# Replacements in a nanobody against a Caulobacter DUF4214 protein

The binder covers a mostly helical surface where charged side chains lie among nonpolar ones. This surface belongs to a DUF4214 domain-containing protein from an unclassified Caulobacter, and the sequence may represent just one domain. All structures and binding outcomes here are computed, not measured.

Target: MTAGDRFIQSAPLKARFRDAHERRAYQRALEVARRIVDDPSLLEKGRAFLDRFVKDDPRQRRGYALWIETLRLEPEQVVRLLIADDEQGAFLRETAPVFTTISPDMARQLTSRSA

Starting nanobody: EVQLQASGGGLVQAGGSLRLSCAASGRTSSVLDTAWFRQAPGKEREFVTAIGILGLSTSYTDSVKGRFTISRDNAKNTVYLEMNSLKPEDTAVYYCATVRTVSSRISRGPEDYDYWGQGTQVTVSS

The two are predicted to dock like this:
């Protein structure tokens, strides 16, 4: 059992969703959070993604600014915000940079699980 | 264009408290990291404290830690500075400022701040 597995088991998680799309997006965010706890260097990849693909896009200005501020925090705080059951967490999940690649097979496994 | 309005200054005895407000108007979506600076007569403008957009990252100069608290209410486009245990050396004109672009750290340098409000006078008598 990894540190990421223990973090997810102990965290207050979102339990209610408007639809299956929102639930699948949340399950992907949980997997990303788990991996970041196991390997905090993934946060550097997210920052690089922001700087390369997001920084200069006017449509993503607010998402960029909020994510740069979030990444100033300690890794555990970052993942707690990412998985939080509130409007800020939903916005952060919608605007999150690529921290790590989730394979098509893993994505199907995540979406086949019942909440 | 962003306009910033600082208010809440006044005369207070040492040990007292004040709450300053920095209200933003105009293009408020451009308001990002926001800081308070202060300037005493004959001195350069110095960093006091700053807060990020989410209200989660903060920075304080050492002389105010534990006495001052910065906060923000984005629904009102306002940043607050709660000043407690005030000392005569806190006497200054207090300015609020905001950046156009964020960086990996909150800046403490006045040269990095793009929009500035008018100052509000804080006077602490002994």
């Amino acid at each position: 059992m990894t540190a990421g597995d223990r973090f997810i088991q102990s965290a207050p998680l979102k339990a209610r969703f408007r639809d299956a799309h929102e639930r699948r997006a949340y399950q992907r965010a949980l997997e990303v959070a788990r991996r970041i706890v196991d390997d905090p260097s993934l946060l550097e990849k997210g920052r690089a993604f922001l700087d390369r693909f997001v920084k200069d896009d006017p449509r993503q200005r607010r998402g960029y600014a909020l994510w740069i501020e979030t990444l100033r925090l300690e890794p555990e705080q970052v993942v707690r915000l990412l998985i939080a059951d509130d409007e800020q967490g939903a916005f952060l999940r919608e605007t999150a940079p690529v921290f790590t690649t989730i394979s098509p097979d893993m994505a199907r496994q995540l979406t086949s699980r019942s909440a | 264009e962003v306009q910033l309005q600082a208010s809440g200054g006044g005369l207070v005895q040492a040990g007292g408290s004040l709450r300053l407000s920095c209200a933003a108007s105009g293009r408020t979506s451009s308001v990002l990291d926001t800081a308070w600076f202060r300037q005493a007569p004959g001195k350069e403008r110095e960093f006091v404290t700053a807060i990020g957009i989410l209200g989660l990252s903060t920075s304080y100069t050492d002389s105010v830690k534990g006495r001052f608290t910065i906060s923000r209410d984005n629904a009102k486009n306002t940043v607050y500075l709660e000043m407690n245990s005030l000392k005569p050396e806190d006497t200054a004109v207090y300015y609020c400022a905001t950046v156009r672009t964020v960086s990996s750290r909150i800046s403490r340098g006045p040269e990095d701040y793009d929009y500035w409000g008018q100052g509000t006078q804080v006077t602490v008598s002994s």

Numbering runs sequentially along each chain, without an antibody scheme. Every replacement is in the binder, and each round is compared with the baseline, the best design so far.

## L54Y and R105Q

Is this pair preferred over the starting design? Yes, it is predicted to bind far better and becomes the baseline. In CDR2, L54 rests against target L66 and E69. Tyrosine lies across A65 and L66, keeping the backbone hydrogen bond to E69. Position 105 in CDR3 only grazes target R72, before and after. The ring may cover the nonpolar patch better, but this round cannot separate the replacements.

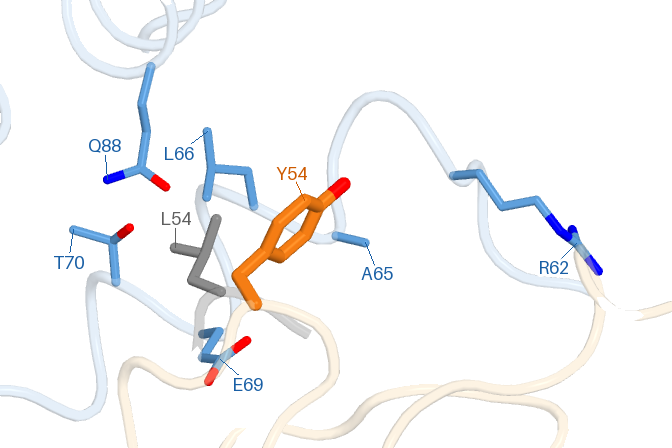
L54Y near target A65, L66 and E69, with the old side chain gray, the new one orange and target residues blue. Each close-up shows one of several predicted models, with close polar atoms joined by dashes; the text goes by what most predictions agree on, which may be fewer bonds.

## V102A

Does V102A deserve priority? Not particularly: predicted binding is about the same, and valine stays. This CDR3 position touches target A65 and I68 either way, and alanine adds a backbone hydrogen bond to R61. Valine's extra bulk seems dispensable.

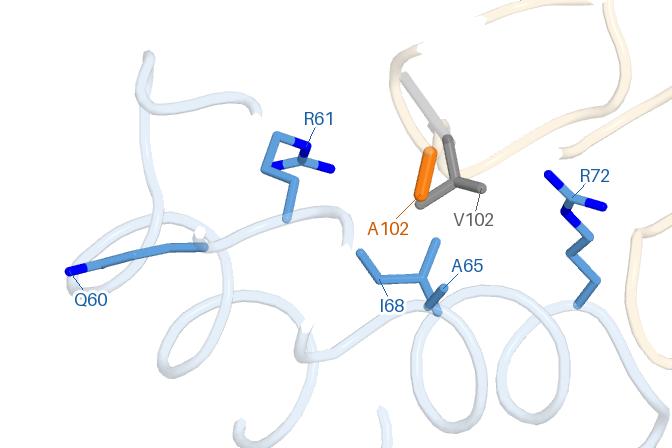
V102A near target R61, A65 and I68.

## G55Y

Can G55Y be ordered without fear of losing binding? No, predicted binding drops sharply. G55 in CDR2 hydrogen-bonds to target E69 through its backbone, whereas the variant cannot be placed reliably. The loop may need glycine's small size or unusual backbone angles.

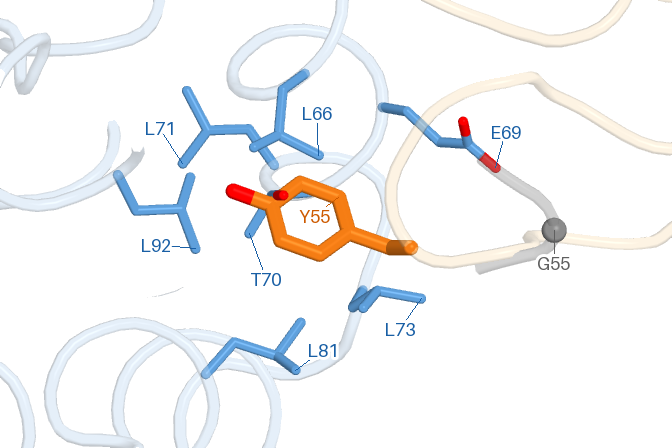
G55Y laid onto the earlier pose, near target L66, E69 and T70.

## G52Q

What verdict describes the effect of G52Q? Decline, and the predicted drop is large. G52 in CDR2 just brushes target E69 and R72. Glutamine leaves no trustworthy pose, perhaps because there is little room here.

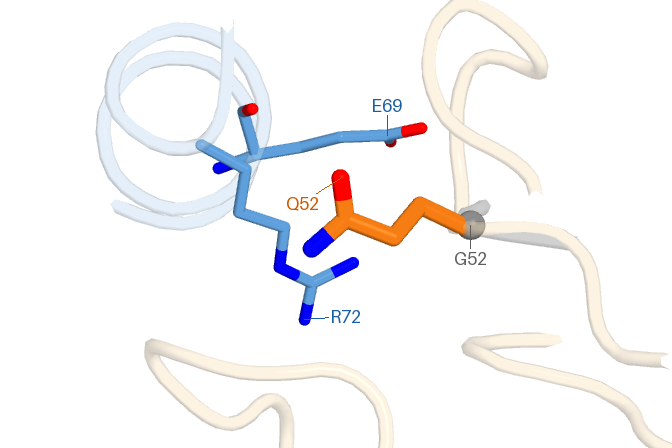
G52Q laid onto the earlier pose, near target E69 and R72.

## Y54I

Is binding tighter, looser or the same with Y54I? Looser, by prediction, so tyrosine stays. Isoleucine keeps the backbone bond and touches target L66 and E69, as leucine did, but loses A65. This suggests that a broad ring suits the patch better than a branched aliphatic chain.

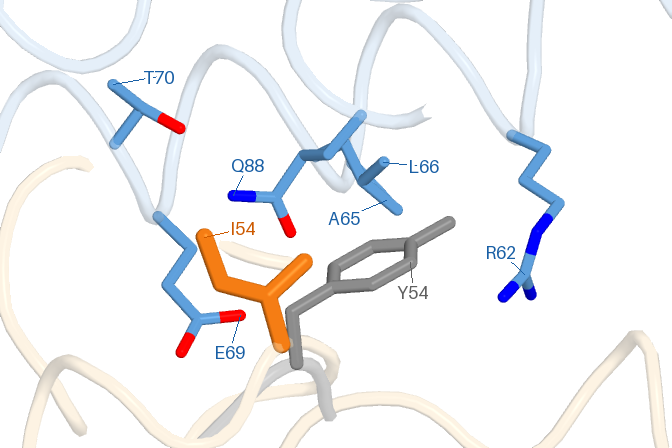
Y54I near target A65, L66 and E69.

## G52P

Is G52P preferred over the baseline? No, the baseline is predicted to bind far better. Glycine's light contact with target E69 and R72 again gives way to an uncertain pose. Proline and glutamine differ greatly, so a need for glycine's compactness or flexibility could explain both results.

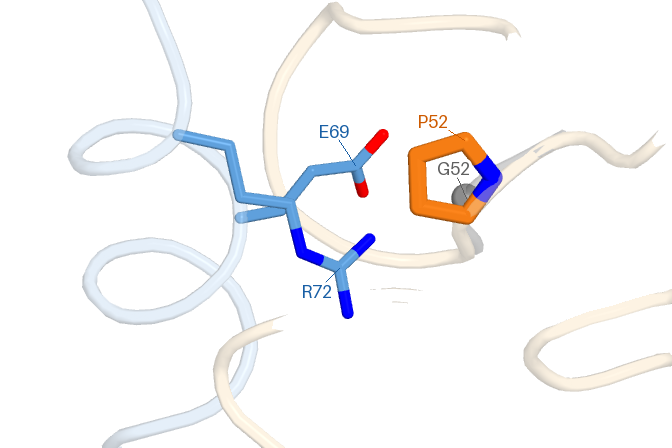
G52P laid onto the earlier pose, near target E69 and R72.

## D33P and S103D

Should this pair take priority? No, predicted binding falls steeply. D33 in CDR1 forms a salt bridge with target R72, while proline makes no lasting contact. S103 in CDR3 bonds to R72 through its backbone, but aspartate sits against R62 in a different pose. Losing both links to R72 may explain the fall, though neither replacement is tested alone.

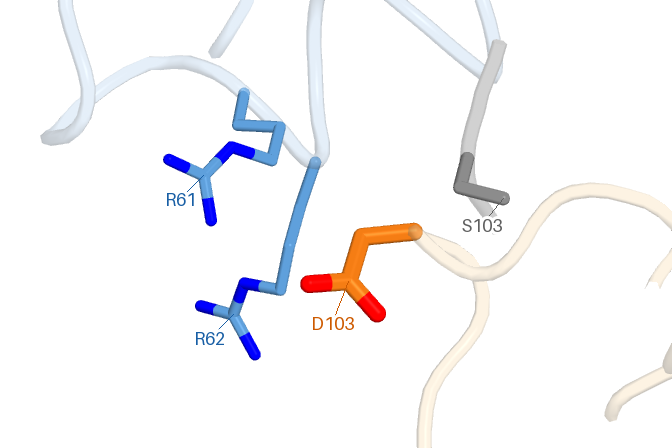
S103D near target R61 and R62, with the old binder laid onto the new pose.

## S57D and S103G

Is this pair safe to order without losing binding? No, a large loss is predicted, and the pose shifts. In CDR2, aspartate gives up S57's side-chain hydrogen bonds to target E69 and R72, keeping the backbone bond to E69 and contact with R72. G103 retains its backbone bond to R72. An acid beside E69 is a plausible cause, but added flexibility at 103 could contribute.

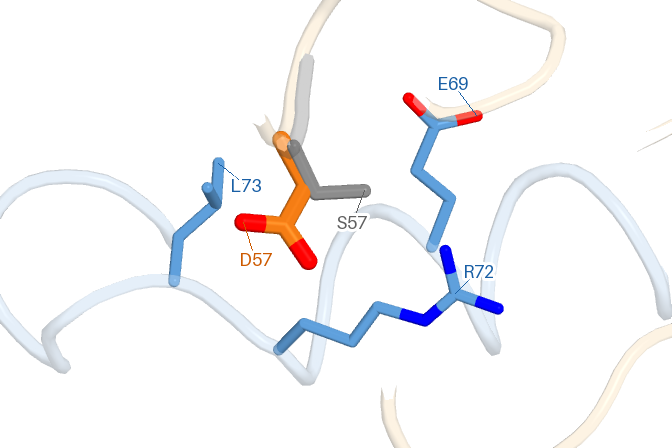
S57D near target E69, R72 and L73.

## R100E

What effect does R100E have? None, as predicted binding is about level, and arginine stays. Both residues at this CDR3 position only skim target R62, probably too lightly for the charge reversal to matter.

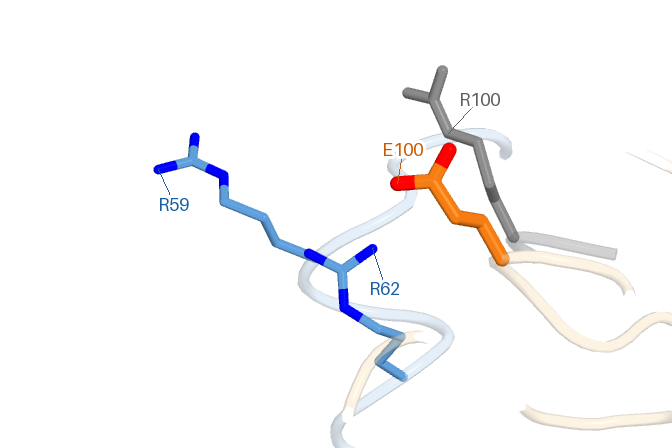
R100E near target R59 and R62.

## Q105R and I106L

Does this pair make binding tighter, looser or the same? About the same in the prediction, so neither is kept. Position 105 still grazes target R72, and leucine leans on R72 as isoleucine does. Restoring R105 at no evident cost hints that Y54 supplies the first round's gain.

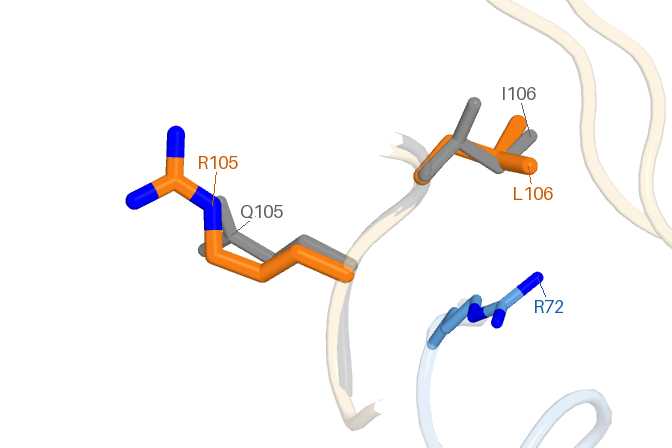
Q105R and I106L near target R72.

## S30L

Is S30L preferred over the baseline? No, neither is predicted to bind better, and serine stays. S30 in CDR1 has no persistent target contact, and leucine only just reaches R62, apparently burying too little surface to help.

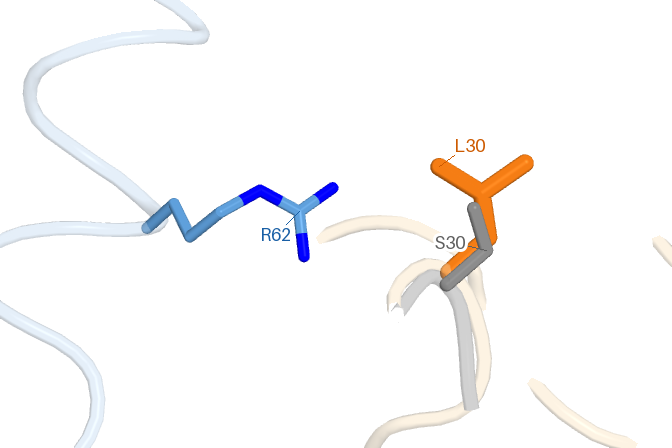
S30L near target R62.

## D33N and S57T

Does this pair merit priority? No, it is predicted to bind far worse. In the baseline, D33 pairs with target R72, and S57 bonds to E69 and R72. The variant has no dependable pose. Asparagine removes a charge and threonine adds a methyl group that may crowd the site, so either could be responsible.

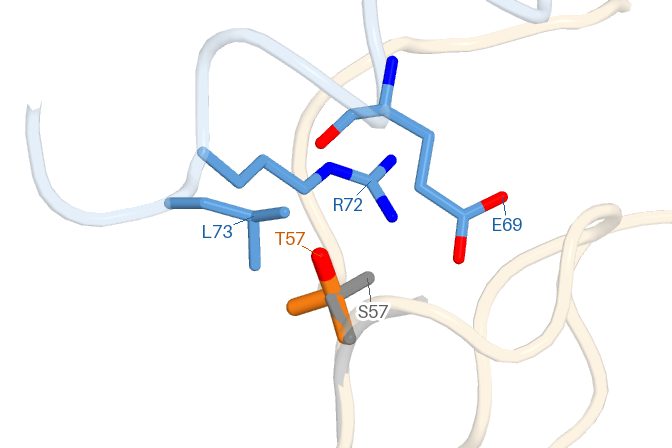
S57T laid onto the earlier pose, near target E69, R72 and L73.

## R27D and I106D

Can this pair be ordered without risking binding? No, expected binding drops sharply. Position 27 in CDR1 makes no stable target contact with either residue. D106 turns isoleucine's contact with target R72 into a salt bridge, but binder S57 loses a hydrogen bond to E69. The new bridge may disturb its neighbors, although an indirect effect of R27D remains possible.

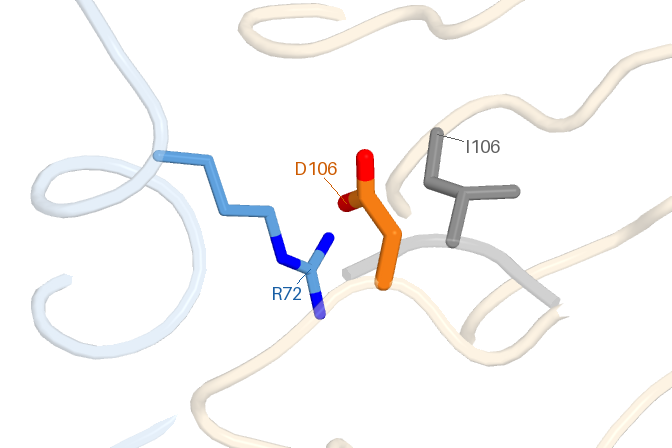
I106D near target R72.

## S104N

Which word sums up S104N? Improvement, according to the prediction, and it joins the baseline. S104 in CDR3 lightly touches target I68 and R72. Asparagine hydrogen-bonds to D51 and R61, with a backbone bond to R72. Binder V102 also gains contact with R62, while G55 loses its bond to E69. The longer amide, both donor and acceptor, probably reaches partners that serine cannot.

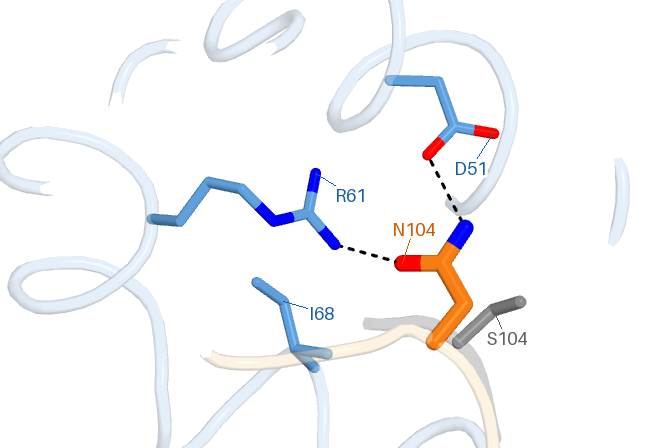
S104N near target D51, R61 and I68.

## I106P

Is the verdict on I106P tighter, looser or the same? Looser, as modelled, so isoleucine stays. Proline still rests against target R72, and binder G55 regains its bond to E69. However, S57 loses a hydrogen bond and close contact with E69, and V102 leaves R62. The rigid ring may reshape CDR3 and unsettle the wider interface.

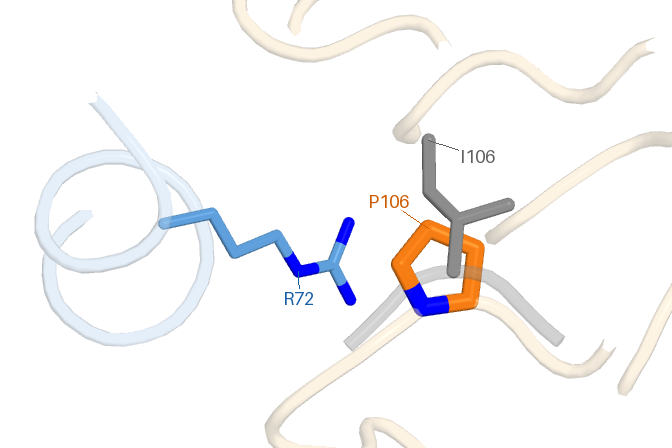
I106P near target R72.

## I53E

Is I53E preferred over the baseline? Yes, it is predicted to bind better and is carried forward. Here I53 in CDR2 offers only a backbone bond to target E69. Glutamate keeps it and adds a salt bridge to R62, while binder Y54 gains contact with E69. The acid likely gives this position a useful charged partner.

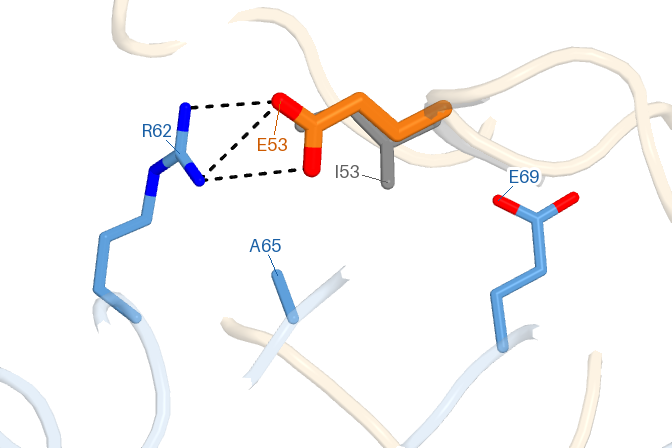
I53E near target R62, A65 and E69.

## I106Y

Should I106Y be prioritized? No, predicted binding falls a long way. Isoleucine now only brushes target R72, whereas tyrosine presses against it and forms a hydrogen bond. Binder G55 regains its bond to E69, but S57 loses hydrogen bonds to E69 and R72, and V102 leaves R62. As with aspartate and proline, weakened bonding at S57 may outweigh any local gain.

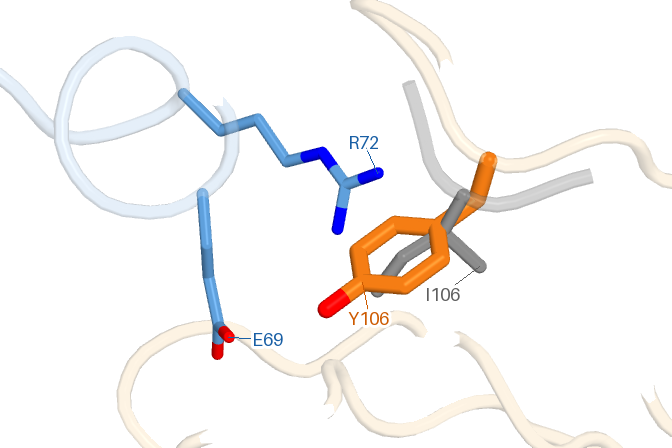
I106Y near target E69 and R72.

## The resulting design

The best design carries I53E, L54Y, S104N and R105Q. It is predicted to bind far better than the start, with a confidently modelled interface.

Final nanobody: EVQLQASGGGLVQAGGSLRLSCAASGRTSSVLDTAWFRQAPGKEREFVTAIGEYGLSTSYTDSVKGRFTISRDNAKNTVYLEMNSLKPEDTAVYYCATVRTVSNQISRGPEDYDYWGQGTQVTVSS

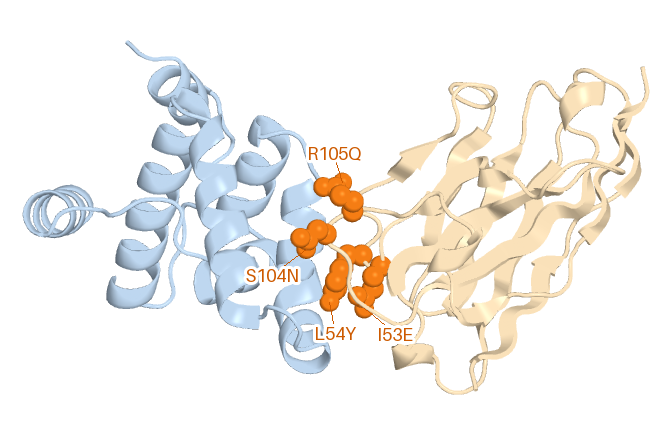
The whole final complex, with the target pale blue, the binder pale orange and side chains that differ from the start as orange spheres.

## What this target wants

The predictions favor a binder anchored on target E69 and R72. Binder D33 supplies an acid for R72, S57 offers a small hydroxyl to both, and backbone bonds run from CDR2 to E69 and from CDR3 to R72. Around this core, the models favor an aromatic ring at 54 over target A65 and L66, an acid at 53 for R62, and an amide at 104 for R61.

A small nonpolar residue suffices at binder position 102, and isoleucine or leucine suits 106. Positions 30, 100 and 105 appear tolerant of the replacements tried. The predictions argue against replacing G52 or G55 and, on evidence from paired replacements only, against altering D33 or S57. They also disfavor new contacts from 106 to target R72 that come at the expense of S57's hydrogen bonds.